User: My target is a cytochrome c from Gammaproteobacteria, possibly a single domain of it.

Target sequence: MTHSFFRTVIITLMLSPGAFAAEPAQTGNAHDARQAIVLDSEERAVVLTEMRIFLQSVQQVTEGISNDDMDRVATAARQSGRNAQGAMPASLPGKLPVAFKKLGFDTHAKFDALALDAEQLGDGGHALEQLGQLLNNCVTCHAAFRFEVSAGEHPDAAR

Starting minibinder: QKITLEEFAKKEVKQDLPDEDPDDLDDDEAEFYVSMYIAVSGASPEDEEEYAEEFKRLFRKYVNQ

Here is the predicted structure of the unmutated complex.
Amino acid sequence: MTHSFFRTVIITLMLSPGAFAAEPAQTGNAHDARQAIVLDSEERAVVLTEMRIFLQSVQQVTEGISNDDMDRVATAARQSGRNAQGAMPASLPGKLPVAFKKLGFDTHAKFDALALDAEQLGDGGHALEQLGQLLNNCVTCHAAFRFEVSAGEHPDAAR
Amino acid sequence: QKITLEEFAKKEVKQDLPDEDPDDLDDDEAEFYVSMYIAVSGASPEDEEEYAEEFKRLFRKYVNQ
């Protein structure tokens, strides 16, 4: 005698529907230990424009060294020297940490030194060494600082 | 707005350098602050050496008040 049993599957899905899937645990800067520099949009754009010009100068210096074109190296380095520093809002220096400002100044000075030595010595190996020392400033600054844009309005630049 | 060198020096020295030795501002630091002053104020770069010497004087004035 064979007994056949129907399998009855009762699926009760009424358990714990109330919790929604994970929200992102942290937004913004929870995983970024760098020092925040709070700027308005115009102040941040001035600094970021300088950063793009630095990167362009680094690329052009690197290419010039690779091609043994030391006149191009000198021209590219001068592009980011001290005399190439543009105008800035009067409110900006007071918002930058002193270490940030000193790294920026030293970077411009190192570009000038690279340009001068490229003109006077024409030595690609020496220029590459100076570029490596200059890039330490880039690494140090980018490891230490980040920007945040101030909410609502930029600092009052009026009289 | 045209900030004077003295107004700039007072603000930046108090912010950045309040505990420094009055005699320890070297030429590179003076050049640093003057380059910022020129960028903020539109002052003539050809006067940079004069501004650097004046900034050193202003630093001594404001670093210890």

What is the site like?

Reply: It combines a largely nonpolar stretch, including M88, A90, P93, G94, L96, V98 and F105, with the positively charged R82, K101 and K102. Residues numbered 82 and above are the target's, and lower numbers are the binder's. All structures and binding effects here come from computation rather than experiment.

User: Should E12M/E31K be considered a gain-of-binding candidate? E12 forms a salt bridge with K101, while E31 grazes R82 and F105.

Reply: Yes, it is predicted to gain binding and becomes the parent sequence. M12 rests against P93, and K31 makes no lasting contact. Nonpolar packing may outweigh the lost salt bridge, though either change could be responsible.

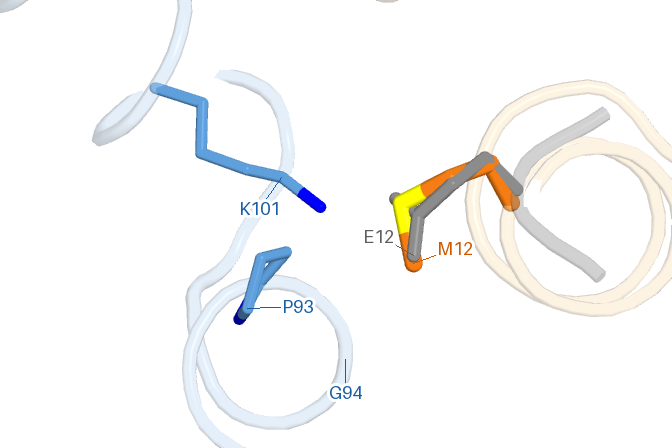
E12M near P93, G94 and K101, with the old side chain gray, the new one orange and target residues blue. Dashes in these pictures mark polar contacts in a single prediction; the discussion ignores those that don't recur across predictions.

User: F8 lies against P93, and S35 brushes F105. I'm worried F8Q/S35D might wreck binding. Should I be?

Reply: Yes, predicted binding falls sharply, with no reliable pose. Losing a ring beside proline and placing a charge beside phenylalanine could both hurt.

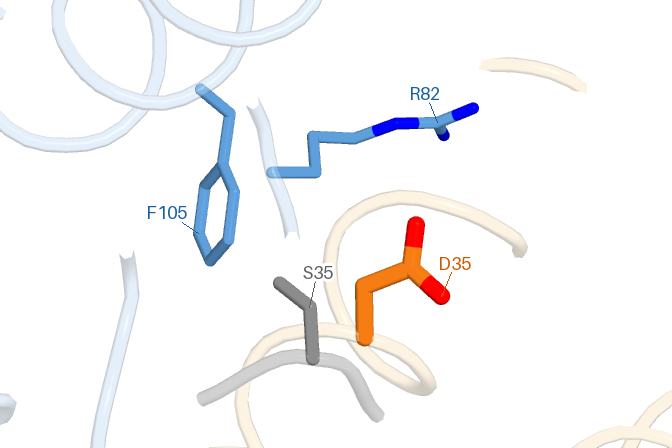
S35D near R82 and F105.

User: Can you tell me whether F32W/V40P improves or worsens binding? F32 touches K101, K102 and F105, and V40 covers M88, P89, A90 and P93.

Reply: It greatly worsens predicted binding, leaving the placement uncertain. Tryptophan may be too bulky, and proline may distort the binder's second helix.

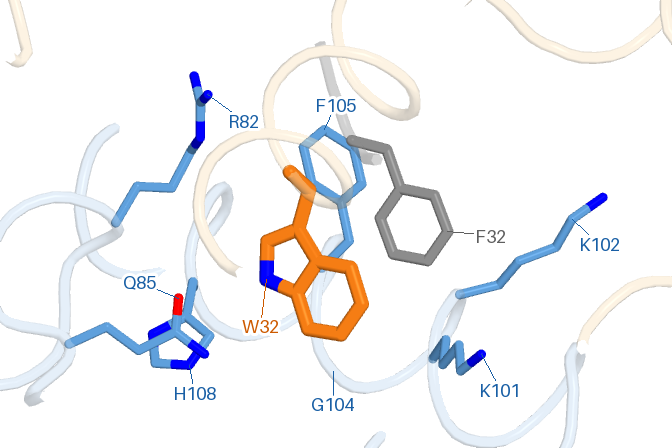
F32W near K101, K102 and F105.

User: Does F8W/E48M gain binding? It replaces the ring against P93 and the acid paired with R82.

Reply: No, it loses binding in the model. W8 still meets P93, but M48 makes no stable contact. The binder shifts, losing M12's contact with P93 and Q15's hydrogen bond to G94. Extra bulk or the missing salt bridge could explain this.

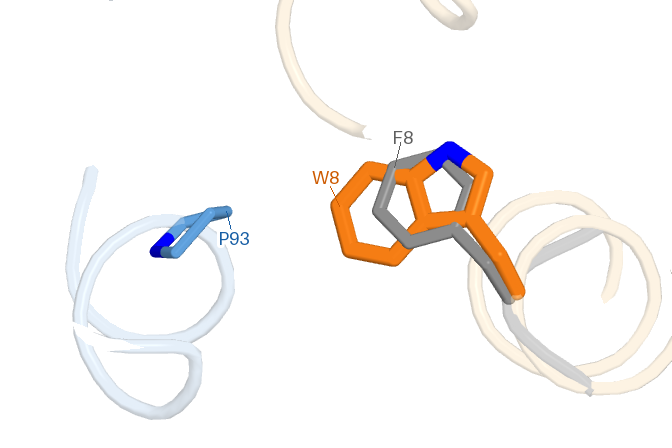
F8W near P93, with the old binder laid onto the new pose.

User: Should I worry about Q1E/Q15G? Q1 has no regular partner, while Q15 touches G94 and hydrogen-bonds to the backbone of G94 and L96.

Reply: Yes, binding is predicted to be much worse. Neither new residue engages the target. Glycine probably gives up useful contact with G94 and may loosen the first helix.

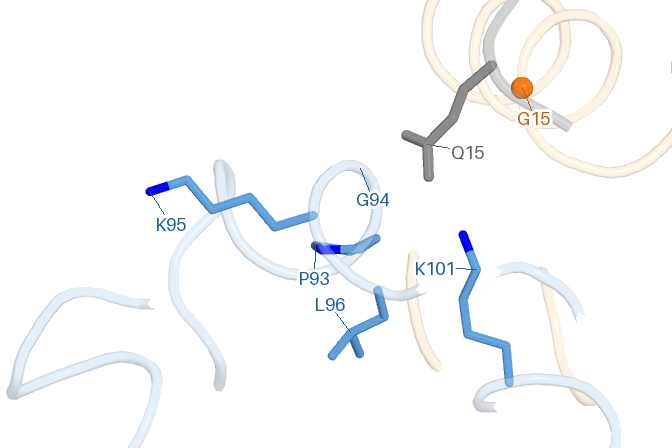
Q15G near G94, L96 and K101.

User: Does Q1L/F8A help or hurt? Of the old residues, only F8 holds a contact, with P93.

Reply: It hurts predicted binding badly. L1 and A8 stay clear of the target, and the pose moves. S35 gains F105, but M12 leaves P93 and Q15 leaves G94. The ring may help seat the first helix.

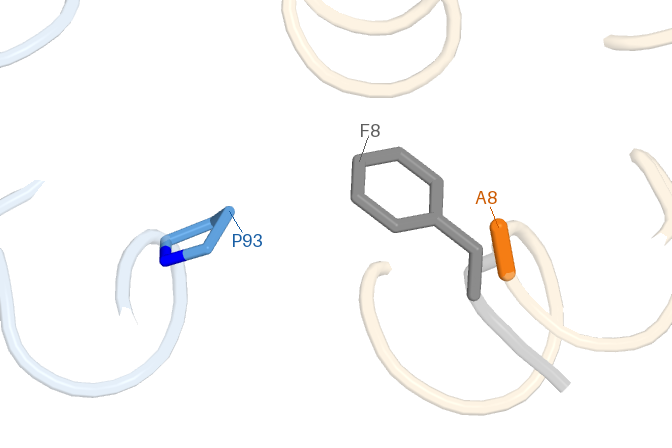
F8A near P93.

User: Would Q1H/F8L, replacing the same free glutamine and the same ring on P93, count as a gain?

Reply: No, predicted binding drops. Neither H1 nor L8 keeps a contact, suggesting that leucine cannot match the flat aromatic face against proline.

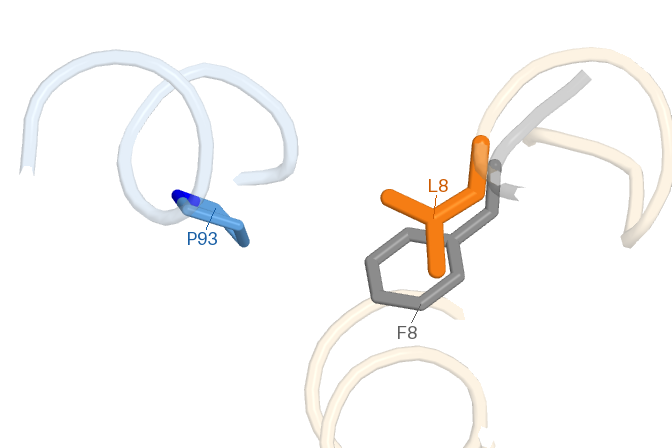
F8L near P93.

User: Might Q15S/F32M damage binding? Q15 bonds to the G94 and L96 backbone, and F32 sits against K101, K102 and F105.

Reply: No, it should enhance it greatly, and this becomes the parent sequence. S15 touches G94 without those hydrogen bonds, and M32 keeps the ring's partners. D19 now reaches V98, and E20 pairs with K102. A smaller residue and a more flexible one may together let that binder loop approach.

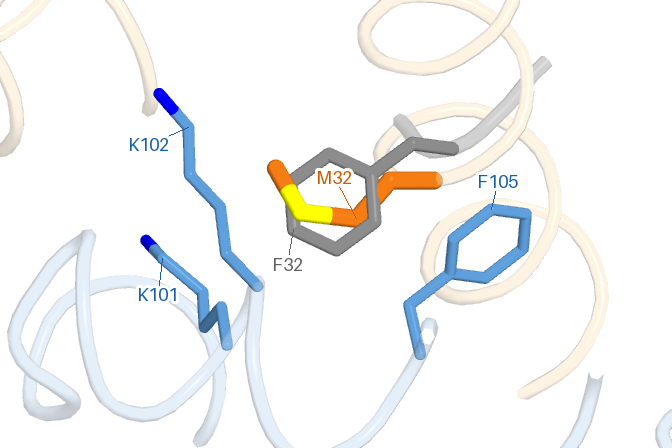
F32M near K101, K102 and F105.

User: Does M36Y/P45K improve or worsen things? M36 contacts P93 and K101, while P45 has no steady partner.

Reply: Neither; the prediction looks neutral, so the parent sequence stays. Y36 adds M88, and K45 hydrogen-bonds to the backbone of N83. These contacts don't explain the lack of gain.

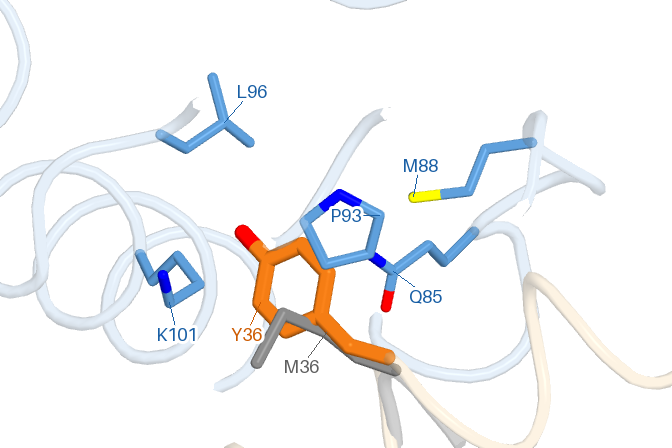
M36Y near M88, P93, L96 and K101.

User: Is E29D/M36Y a gain-of-binding candidate? E29 leans on K102 and forms a salt bridge with it, and M36 meets P93 and K101.

Reply: Yes, it is predicted to gain, and both changes enter the parent sequence. D29 keeps the salt bridge, while Y36 spans M88, P93, L96 and K101. The ring may fill this patch better, but since the previous candidate was neutral, its benefit may depend on the accompanying change.

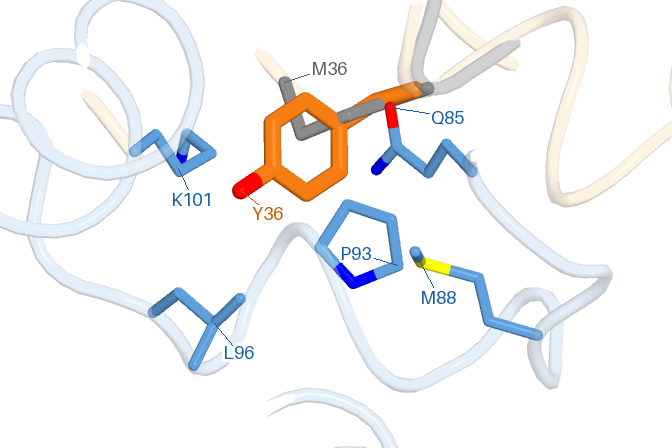
M36Y near M88, P93, L96 and K101.

User: S15 touches G94, and D16 touches V98 and pairs with K101. Is S15E/D16S cause for concern?

Reply: Yes, predicted binding worsens considerably. E15 still meets G94, but S16 only skims K101, and D19 and E20 lose their hold on V98 and K102. D16's salt bridge may help anchor that loop, or glutamate may be too long at 15.

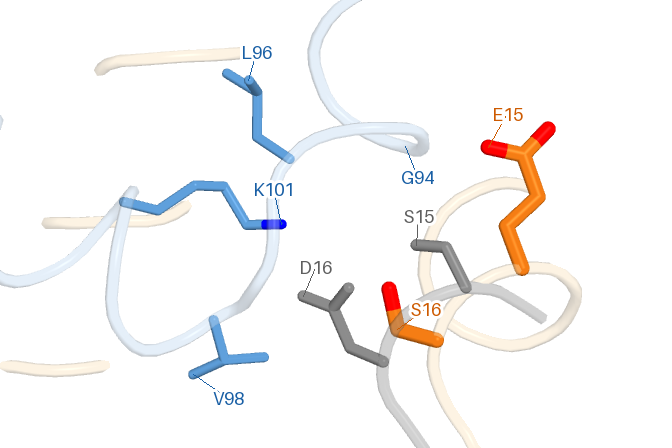
S15E/D16S near G94, L96, V98 and K101.

User: Which way does V40I/E48S go? V40 nestles against M88, A90 and P93, and E48 pairs with R82.

Reply: It worsens predicted binding. I40 keeps valine's partners, while S48 loses R82, making the missing salt bridge the likelier cause.

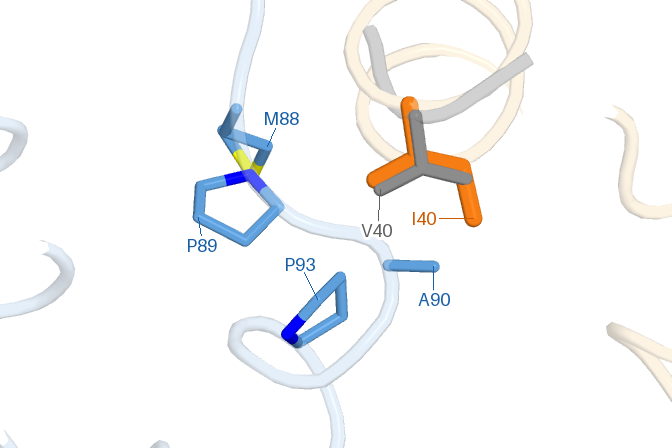
V40I near M88, P89, A90 and P93.

User: Does S35H/E48A gain binding? S35 now rests on F105, and E48 holds R82.

Reply: No, the model shows a large loss and no dependable pose. Histidine may crowd F105, while alanine cannot balance the arginine's charge.

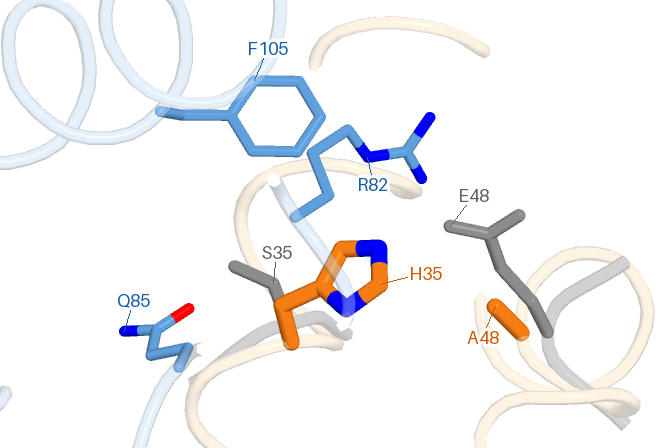
S35H/E48A near R82, Q85 and F105, with the variant laid onto the earlier design's pose.

User: Should D16Y/Y36W worry me? D16 engages V98 and K101, and Y36 covers M88, P93, L96 and K101.

Reply: Yes, binding is expected to be far worse, with no trustworthy placement. The acid facing K101 is gone, and the larger rings may overfill the space around that lysine.

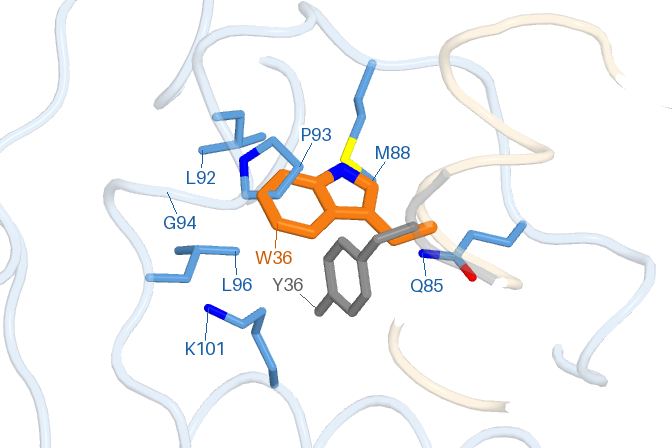
Y36W near M88, P93, L96 and K101, with the variant laid onto the earlier design's pose.

User: Is F8L/S15F better or worse? F8 sits against P93, and S15 against G94.

Reply: Much worse, by prediction. L8 only grazes P93, while F15 still meets G94. Leucine again seems a poor substitute, and a ring at 15 may fit awkwardly against the target's backbone.

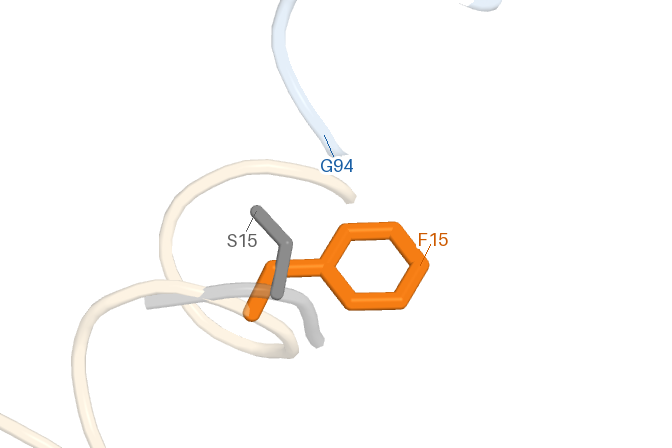
S15F near G94.

User: Would M32W/A39E be a gain? M32 contacts K101, K102 and F105, while A39 touches M88 and shares a backbone hydrogen bond with it.

Reply: No, predicted binding drops steeply, and the pose is unresolved. Tryptophan again may be too large at 32, and glutamate could obstruct the close backbone approach to M88.

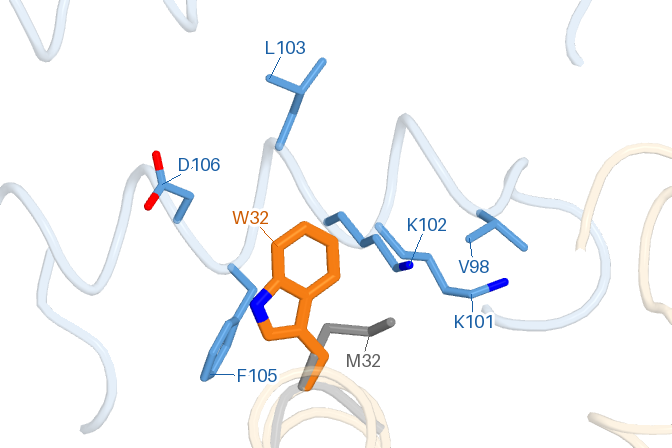
M32W near K101, K102 and F105, with the variant laid onto the earlier design's pose.

User: Could D16M/D28V spoil binding? D16 meets V98 and pairs with K101, while D28 just brushes F105.

Reply: Yes, it is predicted to be far weaker. M16 makes no lasting contact, and V28 still only brushes F105. D19 leaves V98, and E20 trades its K102 salt bridge for contact with V98. This again suggests that D16 helps position the loop.

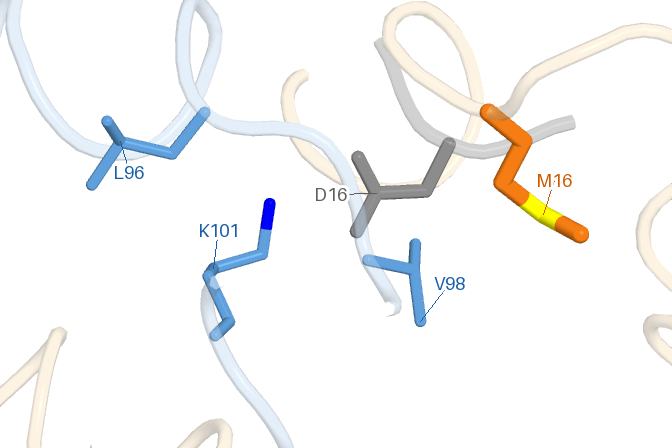
D16M near L96, V98 and K101.

User: Which design is best overall?

Reply: The one carrying E12M/Q15S/E29D/E31K/F32M/M36Y. Its predicted binding is far better than the start's, with a confidently modelled interface.

Final sequence: QKITLEEFAKKMVKSDLPDEDPDDLDDDDAKMYVSYYIAVSGASPEDEEEYAEEFKRLFRKYVNQ

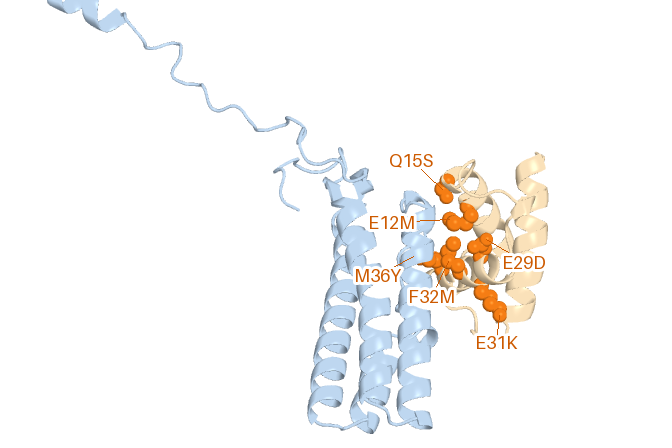
The whole final complex, with the target pale blue, the binder pale orange and side chains that differ from the start as orange spheres.

User: What does this target want from a binder?

Reply: The predictions favor a nonpolar center around P93, supplied by F8, M12, Y36 and V40, with flexible M32 against K101, K102 and F105. Acids meet the surrounding positive charges: D16 for K101, E20 and D29 for K102, and E48 for R82. Small residues suit the close approaches, with S15 at G94, S35 at F105 and A39 at M88.

The changes all come in pairs, so individual effects remain inferences. Still, the predictions argue against replacing F8, removing the acids at 16 or 48, using tryptophan at 32 or 36, putting glycine at 15 or proline at 40, and placing bulky or charged side chains at 15, 35 or 39.